# Fitting an antibody to an Enterococcus HNH endonuclease

The surface this antibody covers on an Enterococcus HNH endonuclease is part helix and part loop. The helical portion mixes leucine and aromatic rings with glutamines and charged side chains, while the loops carry tyrosines and several acidic residues. The binder is an Fv, made of heavy-chain (HC) and light-chain (LC) variable domains. Nothing here has been made or tested at the bench, so structures and outcomes alike are computed.

Target sequence: MPIDSFYKSKRWIKKKNAILRRYQYECQESKRYGIRVKAEMVHHIYPRKEYPELAFVDWNLLPLTHKKHNMFHDRENDEIIGEGLYWQRKRQKEFERWKKDRESPPPFEI

Starting Fv: VH: EVQLVESGGGLVQPGGSLRLSCAASGFTVNKYAMHWVRQAPGQGLEWVAYILPYFELTSYADSVKGRFTISADTSKNTAYLQMNSLRAEDTAVYYCARDIRNNPFSSEGRVFKYWGQGTLVTVSS VL: DIQMTQSPSSLSASVGDRVTITCRASQSIYNYLAWYQQKPGKAPKLLIYSASTLQSGVPSRFSGSRSGTDFTLTISSLQPEDFATYYCQQSRRFSDIITFGQGTKVEIK

This is the structural model for those sequences.
Amino acid sequence: MPIDSFYKSKRWIKKKNAILRRYQYECQESKRYGIRVKAEMVHHIYPRKEYPELAFVDWNLLPLTHKKHNMFHDRENDEIIGEGLYWQRKRQKEFERWKKDRESPPPFEI
Amino acid sequence: EVQLVESGGGLVQPGGSLRLSCAASGFTVNKYAMHWVRQAPGQGLEWVAYILPYFELTSYADSVKGRFTISADTSKNTAYLQMNSLRAEDTAVYYCARDIRNNPFSSEGRVFKYWGQGTLVTVSS
Amino acid sequence: DIQMTQSPSSLSASVGDRVTITCRASQSIYNYLAWYQQKPGKAPKLLIYSASTLQSGVPSRFSGSRSGTDFTLTISSLQPEDFATYYCQQSRRFSDIITFGQGTKVEIK
């Protein structure tokens, strides 16, 4: 997939760096298993393609290595897999509250 | 190869109870949305309930809330529908179905690609 | 809850005809609509999801479209194997409730 211009934006780079600093630049999936490894990117737990509203929301952002991030995705079916589902469950309360807060109006049409 | 096989249908009296099973193969029930959809004789389709076992989420149609309970046993790779306080209008073929995606929070909505053969429940005096 | 009004309830057509079936949602459901075909004694079969995306293995004579809250299933040239009942189904983006239309029975003249 070509790199989305979103990831080159000044706003995203600033948010990414803030999130990395908050987590002391540690891969959070490796940390679950007692391994301290420097994070290389910030993953969207609930994918940005499906949830653009969550693109800059702190609880949805997770420092990872590229290796761990690749293990969370099935690129063929465009799906979250493996331990990516664990992180979605870990943030499930925040996601459900966000969903409830938005239920009154329908999404805008395109 | 994804397969879903329903069982447990039969004849039951009003006010009675019945438990339906949906045995799954070709995937792990734990990480998918599993649905029950019913069809009364000569009638259309009516969604009944779903479960997302890994996320501990369930949802029910208003017509069955408080009477039906959907569950899953991941060790048996099987979903269940416990039906209590049965009424004549619950008479239907009950299908189990799996969502097209393994992402339980899909923004494309819930879509049923995989269906079982159905099991008949008859509620009659 | 969102009501799905499907029309017509039945129709008769000849092989080769263009057939159009409509579903209207009582409120916006964006693209979250699927179409199913069901033959007697069989489970439903998915034809189209996301309003217009053709499911793998479904013949290209089937297509779907959306205009606001109106959704259309079109069979461009009806074949003998298309004799069936067709259902639309919605699952609004954040709704945990799923609703089917009442169905359209397509009969071959």

Numbering is sequential along each chain. Binder residues are marked HC or LC, and unmarked residues belong to the target. Each round applies its replacements to the incumbent, the best design so far.

## Round 1: LC Arg93Lys

LC Arg93, in CDR-L3, forms a salt bridge with Glu53 and a hydrogen bond to the backbone of Glu50. With lysine, predicted binding is far weaker, and the Fv cannot be placed reliably. Charge alone seems insufficient: arginine's broad guanidinium group may be needed to engage both partners.

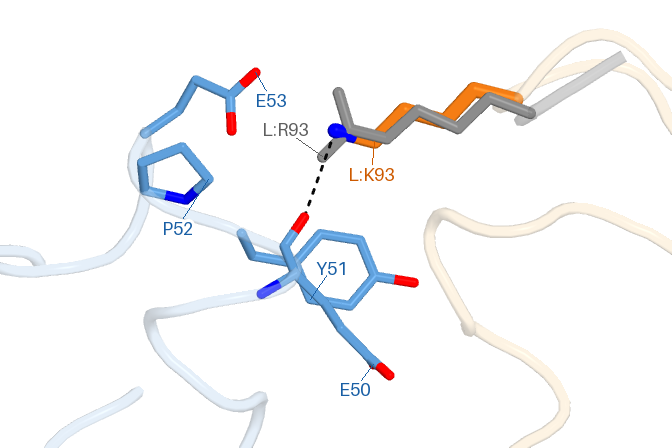
LC Arg93Lys near Glu50 and Glu53, with the old side chain gray, the new one orange and target residues blue. These views use one predicted model apiece and draw its polar contacts as dashes; some don't hold up in repeat predictions, and the text doesn't count them.

## Round 2: HC Lys31Pro + HC Tyr54Phe

HC Lys31, in CDR-H1, rests against Leu85. HC Tyr54, in CDR-H2, lies on Leu85 and Arg89 and hydrogen-bonds to the latter through its backbone. The pair comes out ahead in the prediction and becomes the incumbent.

Both positions keep their contacts, and the phenylalanine also reaches Tyr86. Less polar side chains plausibly suit the patch around Leu85, though neither replacement can be credited alone.

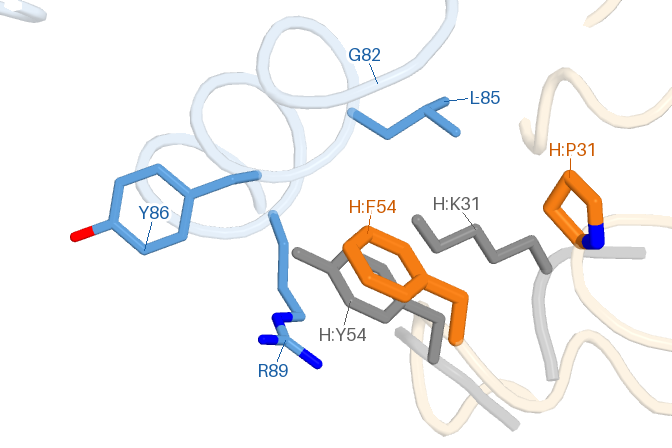
HC Lys31Pro and HC Tyr54Phe with Leu85, Tyr86 and Arg89.

## Round 3: HC Phe105Tyr + LC Phe94Ala

HC Phe105, in CDR-H3, sits against Tyr46, Tyr51, Phe95 and Lys99, while LC Phe94 covers Trp98, Lys99 and Arg102. This design ranks far worse.

The tyrosine trades Tyr46 for Trp98, and the alanine only grazes Lys99. LC Arg93 also loses its hydrogen bond to Glu50, and HC Glu108 ends up near that same acid. Lost aromatic packing is a likely cost, but either replacement could be responsible.

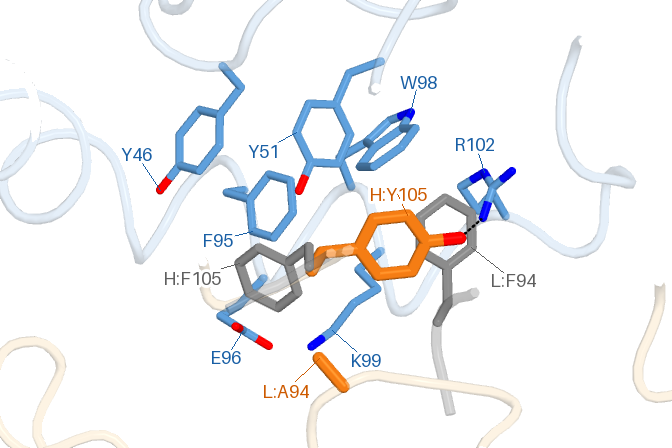
HC Phe105Tyr and LC Phe94Ala among Tyr46, Tyr51, Phe95, Trp98 and Lys99.

## Round 4: HC Asn102Ser

HC Asn102, in CDR-H3, brushes Glu79, Ile80 and Leu85. Predicted binding is about the same with serine, so the incumbent stays. Serine hydrogen-bonds to Glu79 through both backbone and side chain, which may merely repay the cost of displacing water.

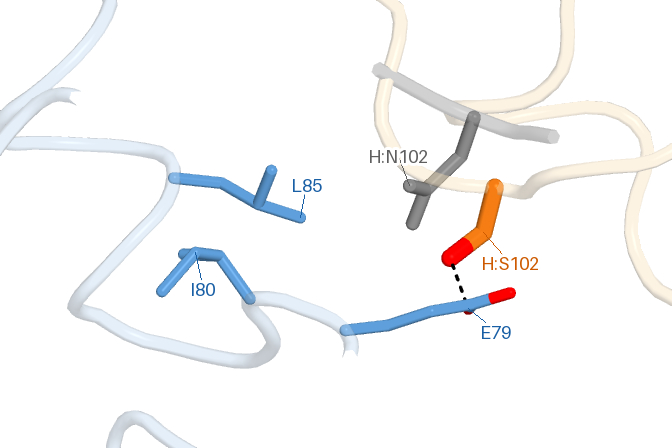
HC Asn102Ser beside Glu79, Ile80 and Leu85.

## Round 5: HC Leu57Thr

HC Leu57, in CDR-H2, makes only glancing contact with Gln92 and Glu96. The threonine variant ranks about level and is not kept. It gains a hydrogen bond to Gln92, apparently worth little here.

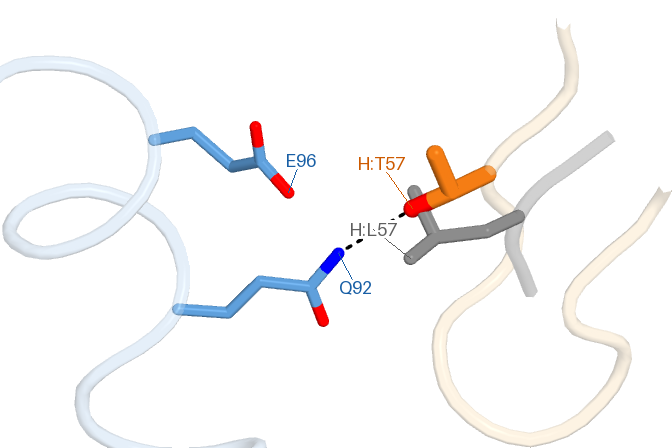
HC Leu57Thr next to Gln92 and Glu96.

## Round 6: HC Phe54Ser

HC Phe54 lies across Leu85, Tyr86 and Arg89. With serine, the modelled interaction gets much weaker, and no dependable binding arrangement emerges. A small polar side chain probably cannot cover this patch as a ring does.

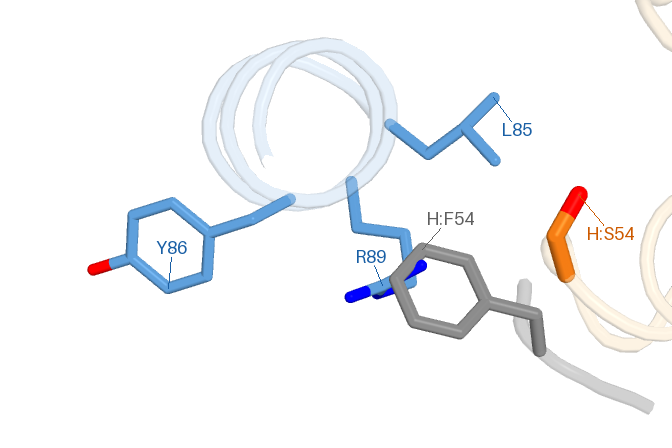
HC Phe54Ser with Leu85, Tyr86 and Arg89.

## Round 7: HC Asn103Asp

HC Asn103, in CDR-H3, hydrogen-bonds to Glu50. Aspartate leaves the ranking essentially unchanged and is set aside.

It loses that bond and just skims Tyr51. Meanwhile HC Asn102 settles against Glu79, HC Ser107 meets Tyr51, and HC Glu108 approaches the like-charged Glu50. Gains and losses along the loop may cancel.

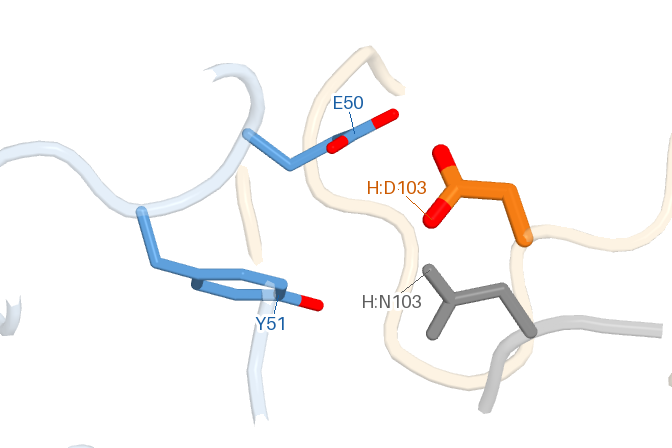
HC Asn103Asp near Glu50 and Tyr51.

## Round 8: LC Arg93Gly

LC Arg93 still links Glu53 and the Glu50 backbone. The glycine variant falls far behind in the prediction, with its placement on the target uncertain. Glycine has no side chain to make either bond, and together with the lysine result this suggests a specific need for arginine.

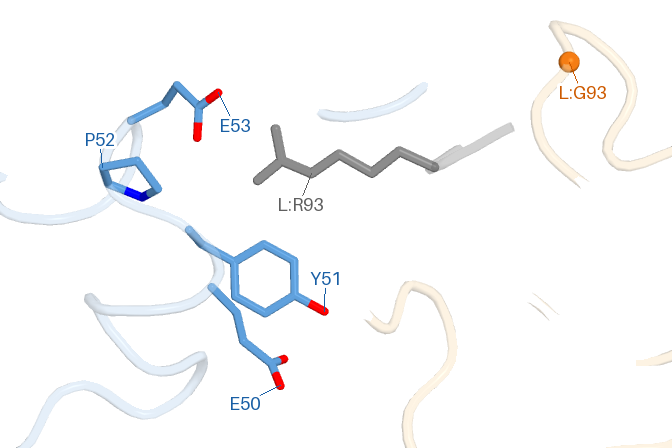
LC Arg93Gly near Glu50 and Glu53, with the variant laid onto the earlier design's pose.

## Round 9: HC Phe54Leu + LC Phe94Met

HC Phe54 contacts Leu85, Tyr86 and Arg89, and LC Phe94 contacts Trp98, Lys99 and Arg102. The variant is far inferior by the score and yields no trustworthy complex. Both new residues are hydrophobic, so a flat ring may matter at one or both sites.

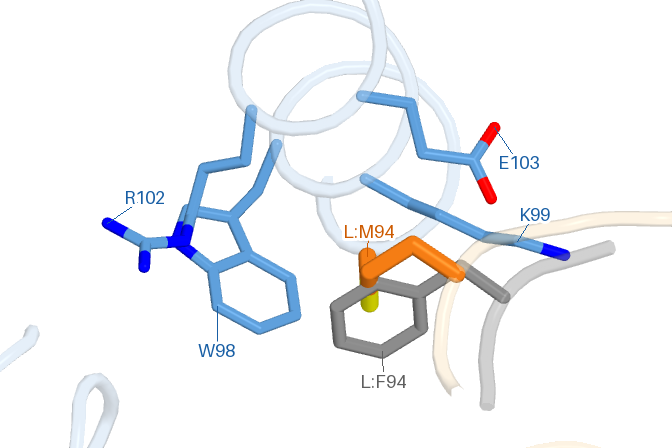
LC Phe94Met with Trp98, Lys99 and Arg102.

## Round 10: HC Ile100Val

HC Ile100, in CDR-H3, has only a faint contact with Glu79. Predicted binding hardly moves, and the incumbent holds. Valine makes no consistent target contact, so the missing methyl group probably contributed little.

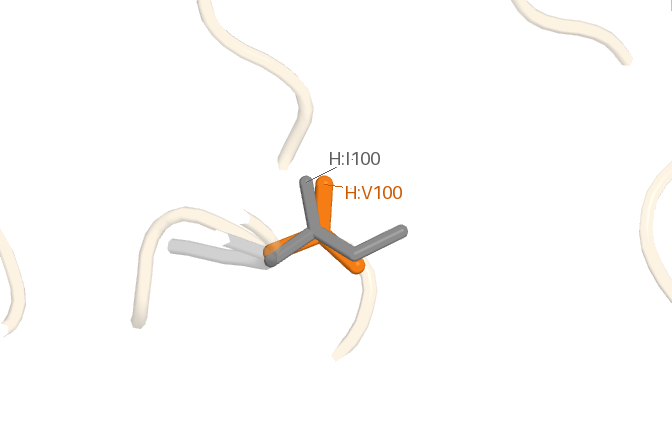
HC Ile100Val, with no target residue close enough to be drawn.

## Round 11: HC Ser106Leu

HC Ser106, also in CDR-H3, grazes Tyr51. Leucine comes out about even in the prediction and is not adopted. It touches Tyr51 just as lightly, while HC Asn102 closes on Glu79. The extra bulk seems to find little to bury.

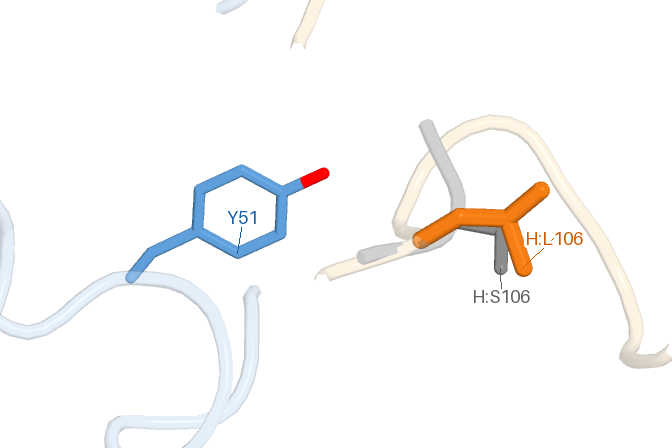
HC Ser106Leu beside Tyr51.

## Round 12: HC Leu57Lys

HC Leu57 sits at the fringe of Gln92 and Glu96. With lysine, predicted binding is stronger, and this design takes over as incumbent.

The lysine forms a salt bridge with Glu96, although it also nears the positive Lys99. Its length and charge probably supply an attraction that neither leucine nor threonine offers.

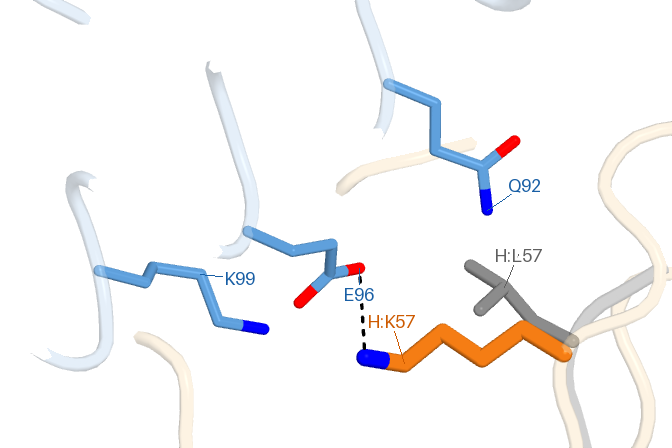
HC Leu57Lys with Gln92, Glu96 and Lys99.

## Round 13: HC Phe54Val + HC Phe105Val

HC Phe54 covers Leu85, Tyr86 and Arg89. HC Phe105 now contacts Tyr46 and Phe95, with a backbone hydrogen bond to Tyr51. The pair ranks far worse.

HC Val54 scarcely reaches Leu85 and Arg89. HC Val105 keeps the backbone bond and meets Tyr51, Phe95 and Lys99, but loses Tyr46. The thinner contact at HC 54 fits the serine result, though either valine could contribute.

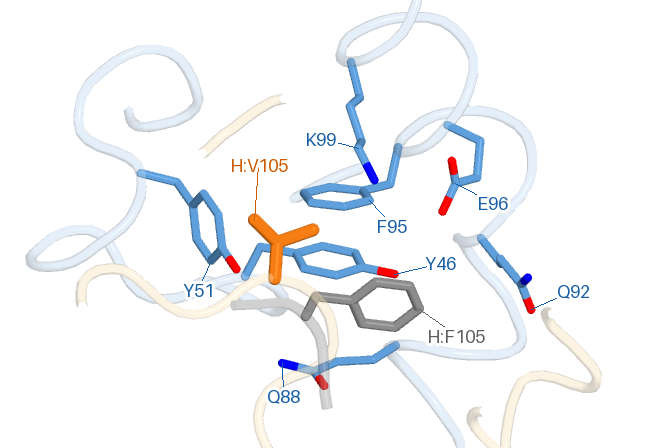
HC Phe105Val among Tyr46, Tyr51, Phe95 and Lys99.

## Round 14: HC Pro31Asp + HC Ser106Phe

HC Pro31 leans on Leu85, and HC Ser106 skims Tyr51. The modelled interaction gets weaker.

Aspartate has no lasting target contact, and phenylalanine only brushes Glu50 and Tyr51. Elsewhere, HC Lys57 presses against Glu96, and LC Asp96 draws near that same acid. Losing the Leu85 contact is a plausible cause, but the two effects cannot be separated.

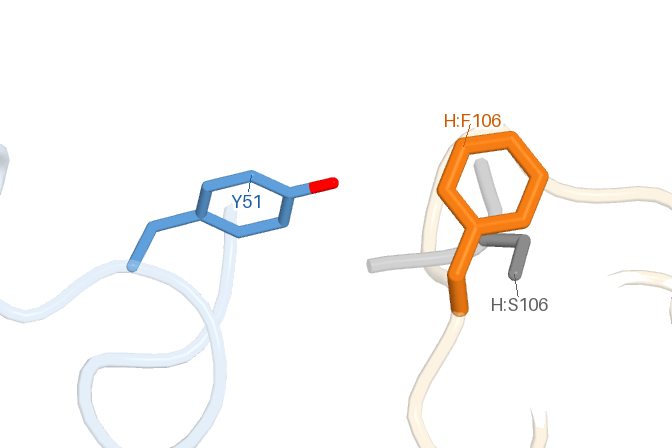
HC Ser106Phe next to Tyr51.

## Round 15: HC Glu56Arg

HC Glu56, in CDR-H2, forms a salt bridge with Arg89 in the starting design but has no regular partner in the incumbent. The arginine variant is superior by the score and becomes the new incumbent.

The new side chain lies near Arg89, a like charge. HC Ser107 gains a hydrogen bond to Glu50, while HC Phe105 loses its backbone bond to Tyr51. These contacts do not explain the improvement.

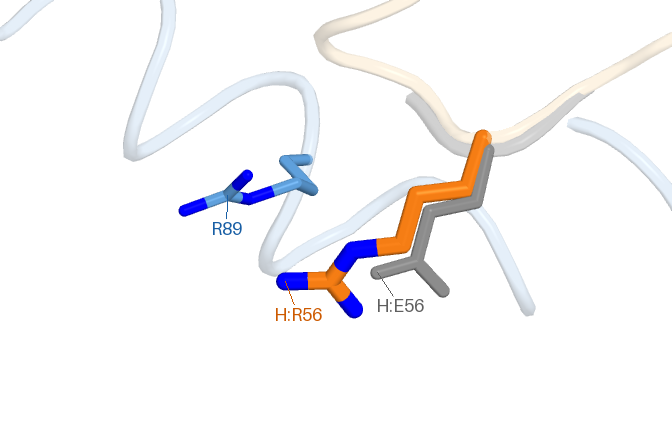
HC Glu56Arg near Arg89.

## Round 16: HC Phe55Tyr

HC Phe55, in CDR-H2, lies along Gln88, Arg89 and Gln92, with a backbone hydrogen bond to Gln92. Predicted binding is far weaker with tyrosine.

The ring keeps those contacts and adds a hydrogen bond to Gln88. In CDR-H3, HC Asn103 gains a bond to Glu50, while HC Ser107 loses both Glu50 and Tyr51. Accommodating the hydroxyl may shift the Fv, though the contacts leave so large a drop unexplained.

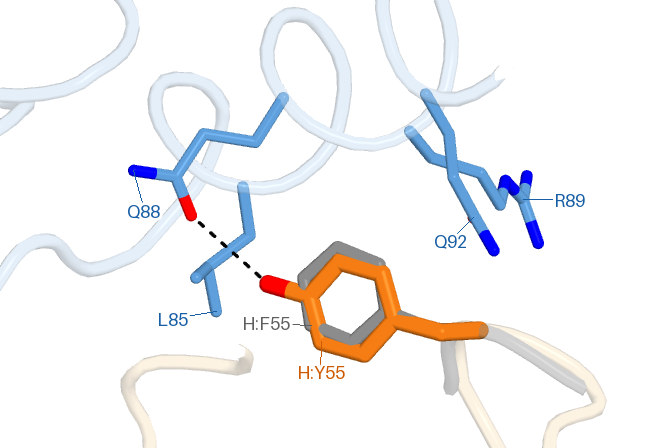
HC Phe55Tyr with Gln88, Arg89 and Gln92.

## The final design

The best design is the one from round 15, carrying HC Lys31Pro + HC Tyr54Phe + HC Glu56Arg + HC Leu57Lys. It ranks far better than the start, and its interface is predicted with confidence.

Final Fv: VH: EVQLVESGGGLVQPGGSLRLSCAASGFTVNPYAMHWVRQAPGQGLEWVAYILPFFRKTSYADSVKGRFTISADTSKNTAYLQMNSLRAEDTAVYYCARDIRNNPFSSEGRVFKYWGQGTLVTVSS VL: DIQMTQSPSSLSASVGDRVTITCRASQSIYNYLAWYQQKPGKAPKLLIYSASTLQSGVPSRFSGSRSGTDFTLTISSLQPEDFATYYCQQSRRFSDIITFGQGTKVEIK

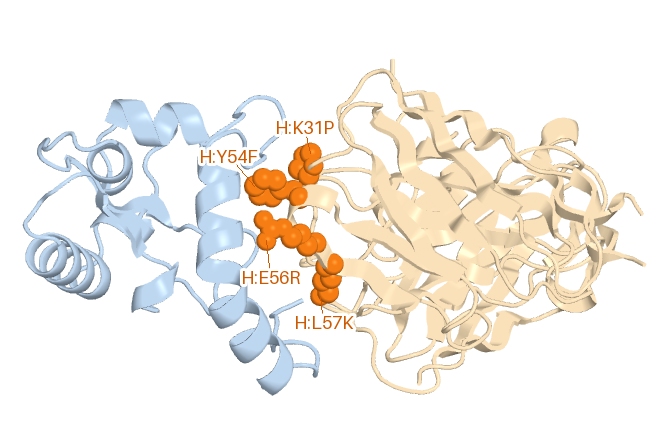
The final complex, with the target pale blue, the binder pale orange and side chains that differ from the start as orange spheres.

## What this target wants

On the helical surface, the predictions favor an aromatic ring at HC 54 over Leu85, Tyr86 and Arg89, with phenylalanine beside it at HC 55. Proline at HC 31 is favored as part of a pair with HC Phe54. HC 57 does best with lysine reaching Glu96, and arginine outranks glutamate at HC 56 for unclear reasons.

At the acidic loop, the predictions favor arginine at LC 93, bonded to Glu53 and the Glu50 backbone. HC Phe105 and LC Phe94 meet the aromatic cluster of Tyr46, Tyr51, Phe95 and Trp98. Both look worth keeping, although neither is ever replaced alone.

The predictions argue against shrinking those rings, adding a hydroxyl to HC Phe55, or treating lysine as a stand-in for LC Arg93. HC 100, 102, 103 and 106 tolerate the single replacements tried but gain nothing from them, and a new hydrogen bond alone is no assurance of stronger predicted binding.